# A minibinder against D,D-heptose 1,7-bisphosphate phosphatase

The starting design was a 70-residue minibinder that laid a short strand along a strand of its target, bacterial D,D-heptose 1,7-bisphosphate phosphatase, and set two helices against a neighbouring target helix. All structures and binding changes described here were computed, and none was confirmed by measurement.

Target sequence: MRKAIFLDRDGTLNIDHGYVHEIDQFEFIAGSIEALRQLKQMGYLLILVTNQSGIARGYFSEEQFLQLTEWMDWSLADRGVDLDGIYYCPHHIDGKGEYKQECDCRKPKPGMLLQAIKELDIDPIKSIMIGDKTEDILAGKSANIATTVLVRTGKPITPEGKKLANYVVDSITELPKLLNRLKN

Starting binder sequence: MTEAEREFLRSLGPEREEDGEIFLRFLRQAAKIRMAGSADHSPAEAILEEARERLGDRFEEFRRRYLARR

A model of the two together, with the target as the first chain:
Amino acid sequence: MRKAIFLDRDGTLNIDHGYVHEIDQFEFIAGSIEALRQLKQMGYLLILVTNQSGIARGYFSEEQFLQLTEWMDWSLADRGVDLDGIYYCPHHIDGKGEYKQECDCRKPKPGMLLQAIKELDIDPIKSIMIGDKTEDILAGKSANIATTVLVRTGKPITPEGKKLANYVVDSITELPKLLNRLKN
Amino acid sequence: MTEAEREFLRSLGPEREEDGEIFLRFLRQAAKIRMAGSADHSPAEAILEEARERLGDRFEEFRRRYLARR
Repeated sequence: MRKAIFLDRDGTLNIDHGYVHEIDQFEFIAGSIEALRQLKQMGYLLILVTNQSGIARGYFSEEQFLQLTEWMDWSLADRGVDLDGIYYCPHHIDGKGEYKQECDCRKPKPGMLLQAIKELDIDPIKSIMIGDKTEDILAGKSANIATTVLVRTGKPITPEGKKLANYVVDSITELPKLLNRLKN
Repeated sequence: MTEAEREFLRSLGPEREEDGEIFLRFLRQAAKIRMAGSADHSPAEAILEEARERLGDRFEEFRRRYLARR
């Protein structure tokens, strides 16, 4: 079984400008690429797990999302970061057409994490969930991820989120140092 | 890169090697992007359809050659 970093996209990897779906809207958070490279060097799989309700709401198409995601993936690879899995949820109960549904995959539900754990043979006990919202922490806990981390680079951290998360850091850039300190 | 991937690229010769590398990148990308909550491979199929548009007639030839060496 492999150890993994489960990470959110908006507010953790890139700046959350709201419904980011085009290349010129996408800005990596400063230092995030280098942090991911260090986490790969530490032996972690990198698994992106993202809610994309903008698809369900009709604000942008699944094709637009996939094209942006392809660019992001290749951009990271050119900088020495190879993601091991990208899981997204295009659903919402208030959505349109095939995307209108109540699903088990939209965070805070654990479905994306559970799917990745099964498909990639991940050990949740050795793994980390990092995100900017309480729903990220809840999804991680529901998937039995041993370590949950909130970042301050996205939505404001709530008192509830702070109580639930194992750690709070200013940015994903602090995660490699945090994990080195936790090695015992 | 796996040995099967190296063997595939060698089989194409130097004039097609760049397109072969593009093909392998699309295969890898299709394998890693998942629409959650489903065994449905629609996102993977969409990425492979883009690969067909990029590579034209070479896509099916490359896919056949690659599968034969695995």

Binder residues 32 to 36 formed backbone hydrogen bonds with target Ile86 and Tyr88. The binder's second and third helices faced the target helix carrying Leu66, Glu70, Asp73 and Trp74. Each variant was compared with the baseline, meaning the best design up to that point.

## The third helix and the strand pairing

The first variant put threonine in place of binder Ile47, a third-helix residue with no steady target contact. The predicted verdict was essentially unchanged binding. Thr47 packed on target Glu70 and hydrogen-bonded to it, while binder Gln29 gained a hydrogen bond to target Asp73. These bonds may have only repaid the cost of displacing water, and the mutation was not kept.

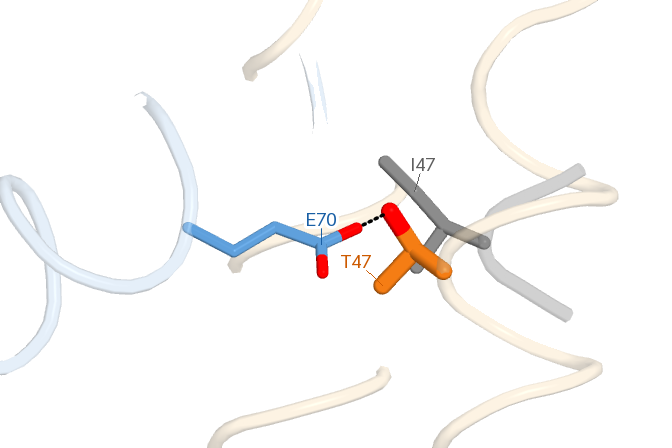
Threonine in place of binder Ile47 beside target Glu70, with the old side chain gray, the new one orange and target residues blue. Throughout, dashed lines are the polar contacts of just the one model drawn; the discussion ignores those that don't recur across predictions.

Tyrosine was next tried in place of binder Lys32, at the end of the second helix. The lysine formed a salt bridge with target Asp73, hydrogen-bonded to the backbone of Leu83, packed on both and on Gly85 and Ile86, and paired its backbone with Ile86. This variant was predicted to bind worse. It could not be placed reliably on the target, so the cause remained uncertain, although the lost charge may have mattered in this background.

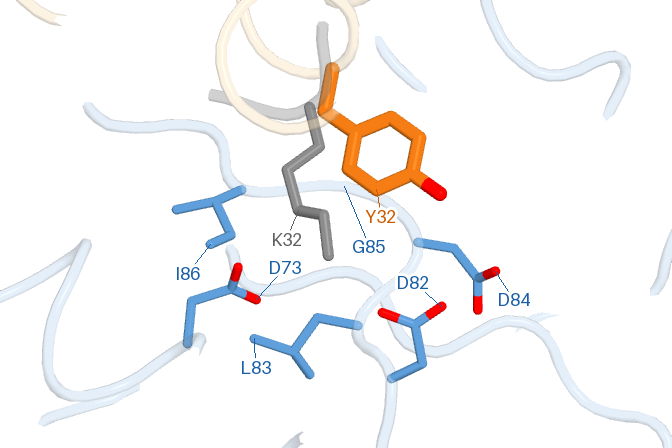
Tyrosine in place of binder Lys32, laid onto the earlier pose near target Asp73, Leu83 and Ile86.

Arginine in place of the same Lys32 offered a different positive group to target Asp73 and the Leu83 backbone. Modelled binding was far looser, with no dependable arrangement of the complex. Charge alone was apparently insufficient, and the broad guanidinium group may have fitted poorly where lysine's compact amine had sat.

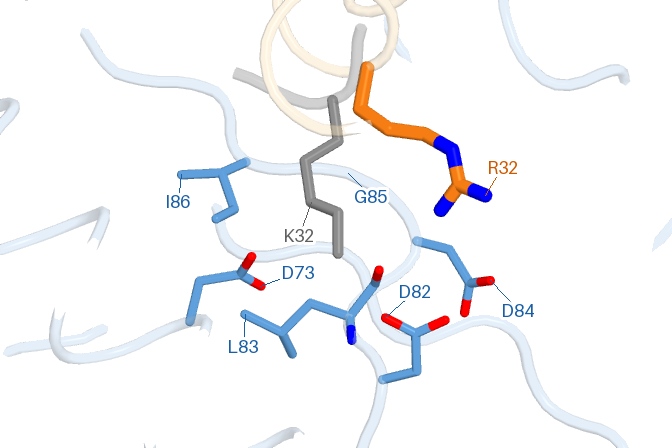
Arginine in place of binder Lys32, laid onto the earlier pose near target Asp73, Leu83 and Ile86.

On the binder strand, Arg34 made backbone hydrogen bonds with target Ile86 and Tyr88, packed on Tyr87 and formed a salt bridge with Glu119. For isoleucine in place of Arg34, the computed verdict was greatly reduced binding. No trustworthy pose emerged. Isoleucine generally suits strands, but it cannot form that salt bridge, which probably helped secure the pairing.

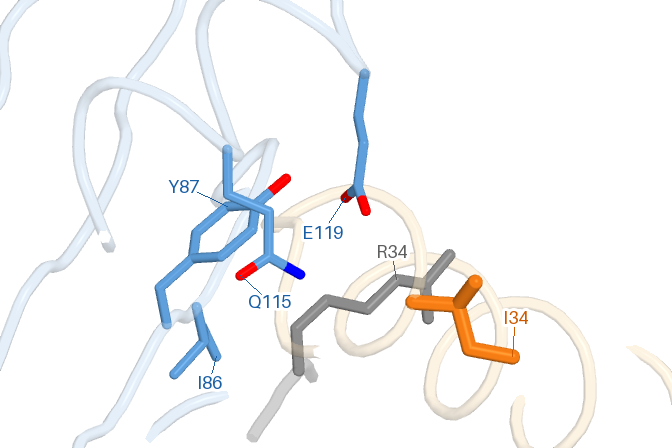
Isoleucine in place of binder Arg34, laid onto the earlier pose near target Tyr87 and Glu119.

Lysine in place of Arg34 retained a positive charge at the position facing target Tyr87 and Glu119. This variant was expected to bind worse, though by less than the isoleucine variant, and its placement was also uncertain. Together the two suggested that charge helped, but that arginine's reach and flat end were needed as well. Neither was kept.

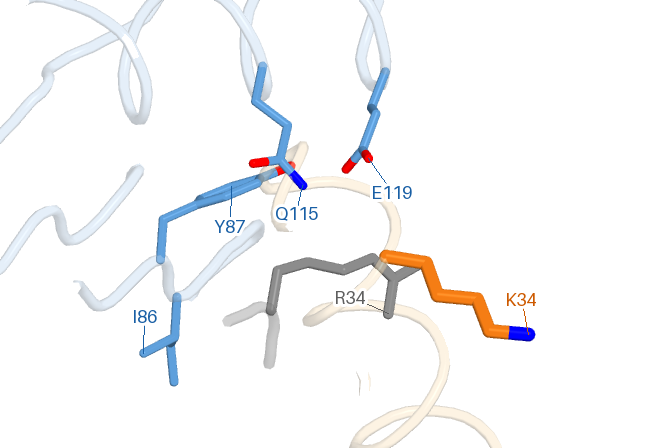
Lysine in place of binder Arg34, laid onto the earlier pose near target Tyr87 and Glu119.

In the third helix, binder Glu50 lay close to the like charge of target Glu70. With arginine in place of Glu50, predicted binding was far tighter. Arg50 formed a salt bridge with Glu70 and packed on target Gln67. Elsewhere, binder Gln29 gained a hydrogen bond to target Asp73, and binder Lys32 lost its packing on target Asp73, Leu83 and Ile86. Turning repulsion into attraction was the likeliest explanation for the gain, and this variant became the baseline.

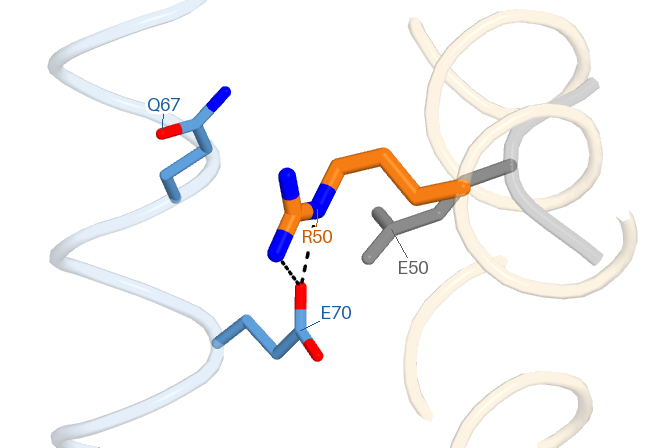
Arginine in place of binder Glu50, with target Gln67 and Glu70.

## The strand and the second helix

Aspartate was introduced in place of binder Ile33, a strand residue that packed on target Ile86 and Tyr88. The predicted verdict was reduced binding. The binder adopted a different pose, in which Asp33 had no steady target contact. A short, charged side chain was probably ill suited to this hydrophobic patch, and isoleucine was retained.

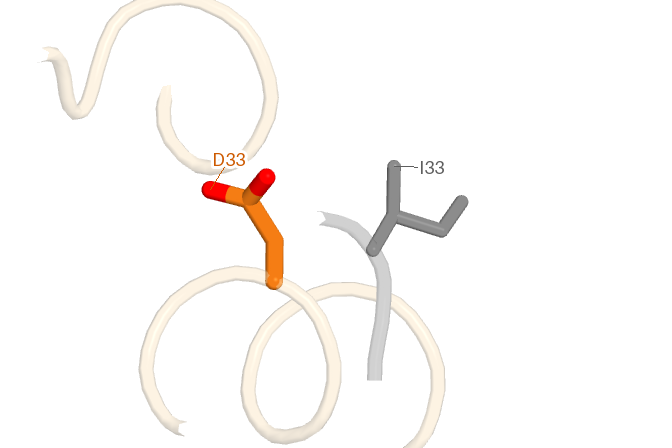
Aspartate in place of binder Ile33, with the old binder laid onto the new pose and no target residue close enough to be drawn.

Tyrosine in place of binder Lys32 was then tested with Arg50 present. Here the lysine bridged to target Asp73, packed on Asp84 and bonded to the backbones of Leu83 and Ile86. The variant was predicted to bind about as well as the baseline. Tyr32 hydrogen-bonded to Asp73, packed on it and on target residues 83 to 86, and preserved the backbone pairing. Binder Gln29 gained packing on Asp73, and binder Arg25 exchanged its salt bridge with target Asp78 for bridges with Asp73 and Asp82. Anchoring by Arg50 may have let the interface absorb a previously harmful mutation, but lysine stayed.

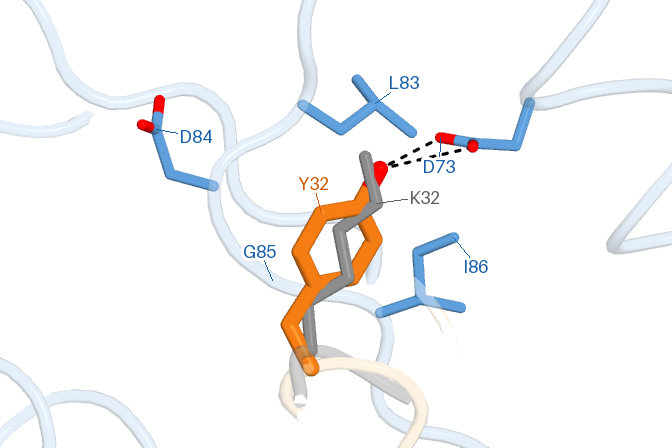
Tyrosine in place of binder Lys32, with target Asp73, Leu83, Asp84, Gly85 and Ile86.

Binder Phe26, in the second helix, packed on target Glu70 and Trp74. With glutamine in place of Phe26, modelled binding was about as tight as before. Gln26 only grazed Glu70, suggesting that the ring's packing had contributed little. The baseline was unchanged.

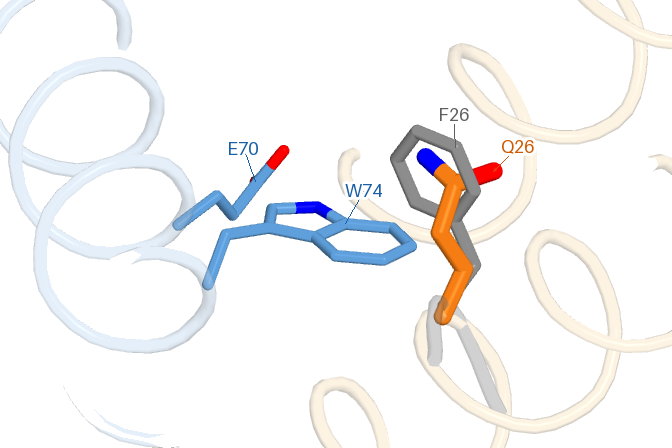
Glutamine in place of binder Phe26, with target Glu70 and Trp74.

Valine in place of Phe26 presented a smaller hydrophobic group to the same two target residues. The computed verdict was essentially unchanged binding, and valine was not adopted. Val26 just brushed target Trp74, while binder Ile47 gained packing on target Glu70. Bulk seemed dispensable at this position.

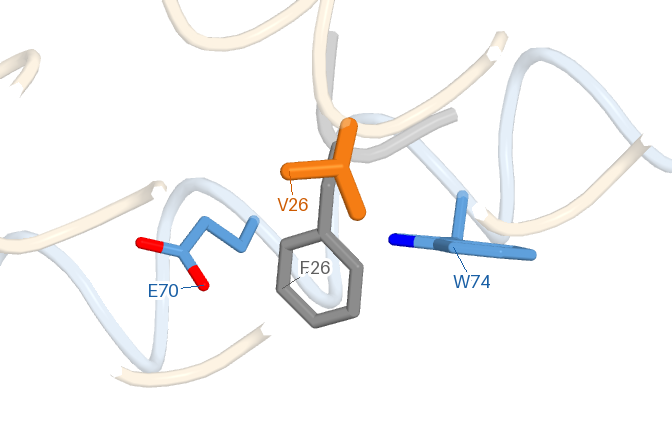
Valine in place of binder Phe26, with target Glu70 and Trp74.

Arginine was tried in place of binder Ile33, the strand residue resting on target Ile86 and Tyr88. This variant was predicted to bind far worse and yielded no reliable pose. Since charges of both signs had now fared poorly, the position most likely needed hydrophobic packing, despite the acidic target residues nearby.

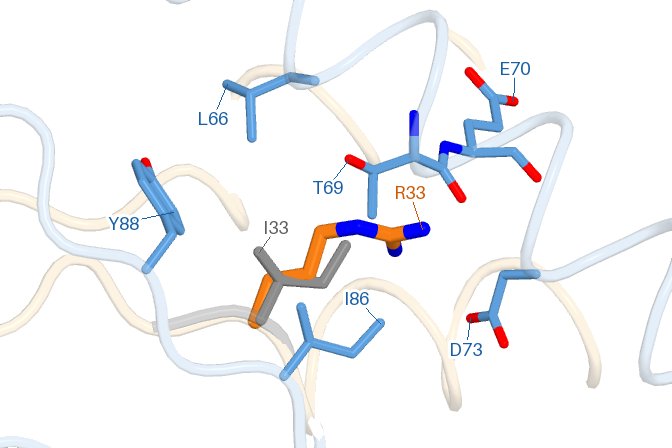
Arginine in place of binder Ile33, with target Leu66, Thr69, Glu70, Asp73, Ile86 and Tyr88.

Asparagine in place of binder Phe26 set a short amide where the ring had met target Glu70 and Trp74. Expected binding roughly matched the baseline, which was retained. Asn26 scarcely reached Trp74, while binder Arg25 gained a hydrogen bond to the Trp74 backbone and binder Ile47 packed on Glu70. Position 26 again appeared permissive.

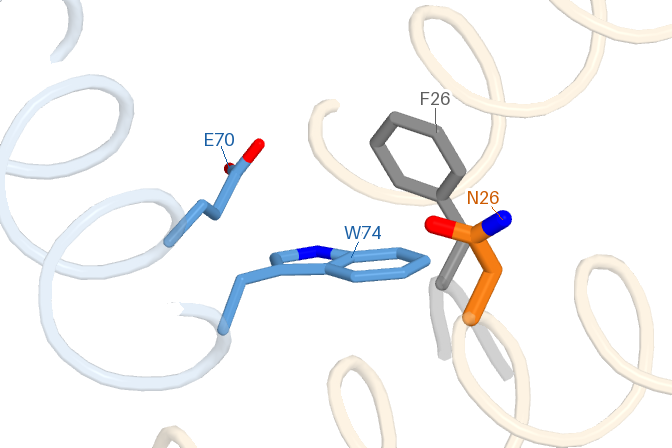
Asparagine in place of binder Phe26, with target Glu70 and Trp74.

## The helical face and the adjoining loop

Binder Ala46, in the third helix, made only glancing contact with target Leu66. For glutamate in place of Ala46, the predicted verdict was essentially unchanged binding. Glu46 touched Leu66 just as lightly, and binder Ile47 gained packing on target Glu70. The added charge probably remained in solvent, and the mutation was not kept.

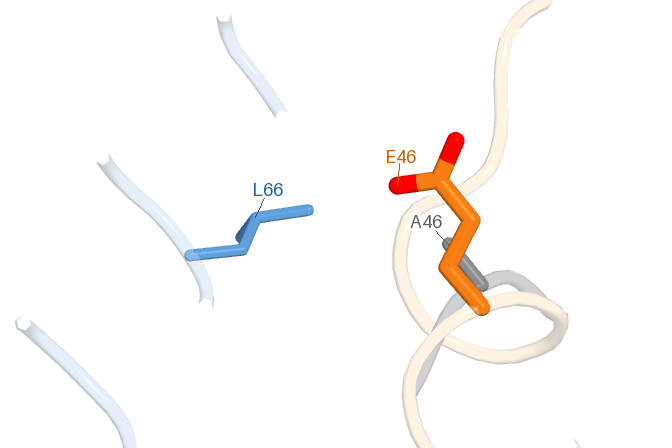
Glutamate in place of binder Ala46, with target Leu66.

Leucine was introduced in place of binder Gln29, a second-helix residue that packed on target Glu70 and Trp74 and hydrogen-bonded to Asp73 and the Glu70 backbone. This variant was predicted to bind better, and it became the baseline. Leu29 packed on Glu70 and Asp73 without either hydrogen bond, and binder Pro43 gained packing on target Tyr88. Leucine favors helices and is cheaper to bury than an amide, which may have outweighed the lost bonds.

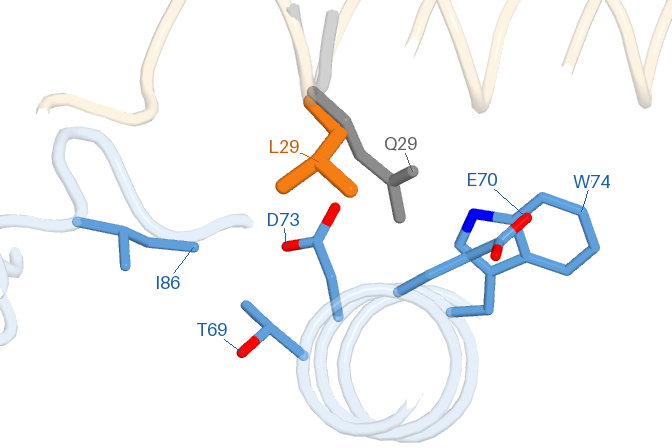
Leucine in place of binder Gln29, with target Thr69, Glu70, Asp73, Trp74 and Ile86.

Binder Pro43, in the third helix, packed on target Leu66 and Tyr88. With alanine in place of Pro43, computed binding was about equally tight. Ala43 held the Tyr88 contact but lost Leu66, which suggested that the latter contact was minor. Proline was retained.

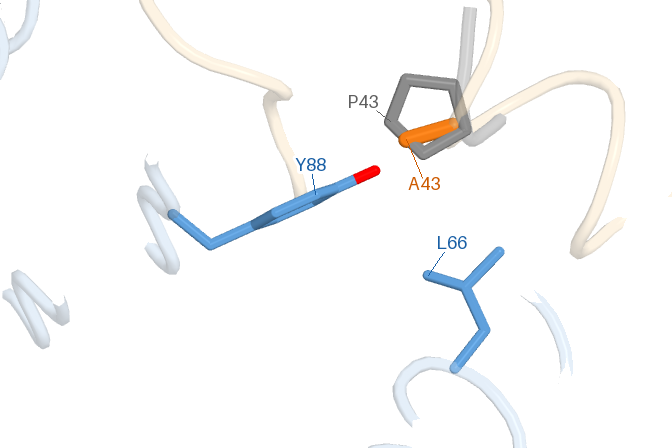
Alanine in place of binder Pro43, with target Leu66 and Tyr88.

Tyrosine in place of binder Phe26 added a hydroxyl to the ring lying on target Glu70 and Trp74. The modelled verdict was essentially unchanged binding. Tyr26 kept both contacts and hydrogen-bonded to Glu70, while binder Ile22 and Ile47 gained packing on target Trp74 and Leu66, respectively. The added contacts did not explain the flat result, although it agreed with the other mutations here. Phenylalanine stayed.

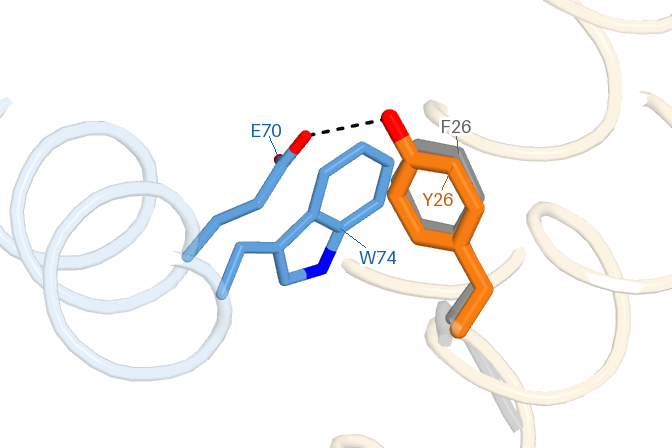
Tyrosine in place of binder Phe26, with target Glu70 and Trp74.

Serine was tried in place of binder Ala36, a loop residue that paired its backbone with target Tyr88 and packed on Cys105 and Met112. This variant was predicted to bind about the same and was not adopted. Ser36 preserved those contacts and added a hydrogen bond to target Gln115. Binder Arg25 and His41 also gained hydrogen bonds, to the target's Trp74 backbone and Glu62, respectively. Competition from water may have limited their value.

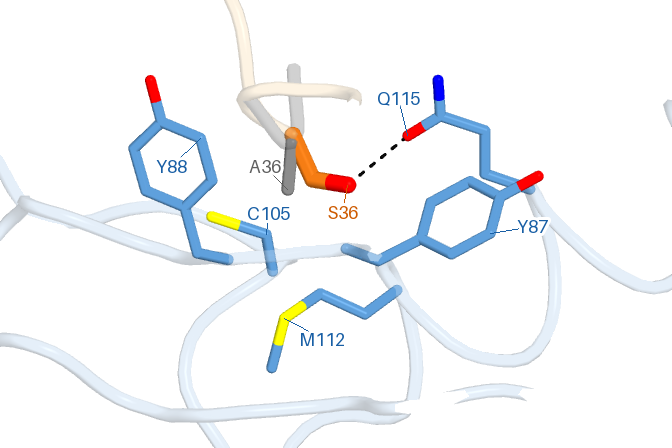
Serine in place of binder Ala36, with target Tyr88, Cys105, Met112 and Gln115.

## The complex as a whole

The best design carried arginine in place of Glu50 and leucine in place of Gln29. Its interface was modelled with confidence, and it was predicted to bind far better than the starting design.

Final binder sequence: MTEAEREFLRSLGPEREEDGEIFLRFLRLAAKIRMAGSADHSPAEAILERARERLGDRFEEFRRRYLARR

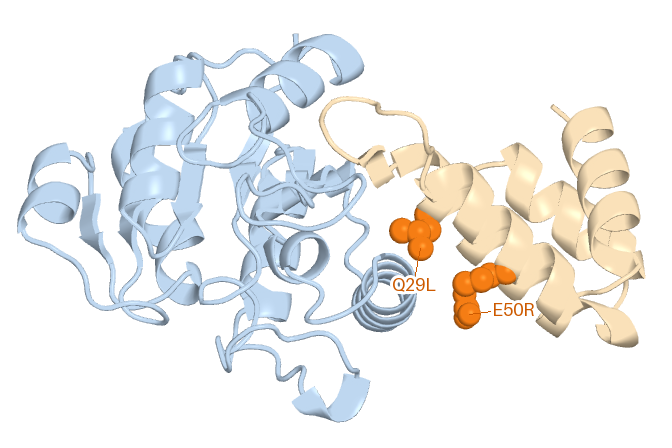
The final complex, with the target pale blue, the binder pale orange and the side chains that differ from the start as orange spheres.

The predictions favored a binder strand paired with target Ile86 and Tyr88, with hydrophobic isoleucine at binder position 33 and arginine at 34 reaching target Glu119. At position 32 they supported lysine facing target Asp73, with tyrosine tolerated only once Arg50 was present. Against the target helix, they favored arginine at binder position 50 to meet Glu70 and leucine at 29 to pack on Glu70 and Asp73.

Binder positions 26, 36, 43, 46 and 47 tolerated the mutations tried, and extra hydrogen bonds there brought no clear predicted gain. The choices to avoid, on these predictions, were an acidic residue at 50, a charge at 33, and the seemingly conservative exchanges of arginine for lysine at either 32 or 34, in whichever direction departed from the starting residue.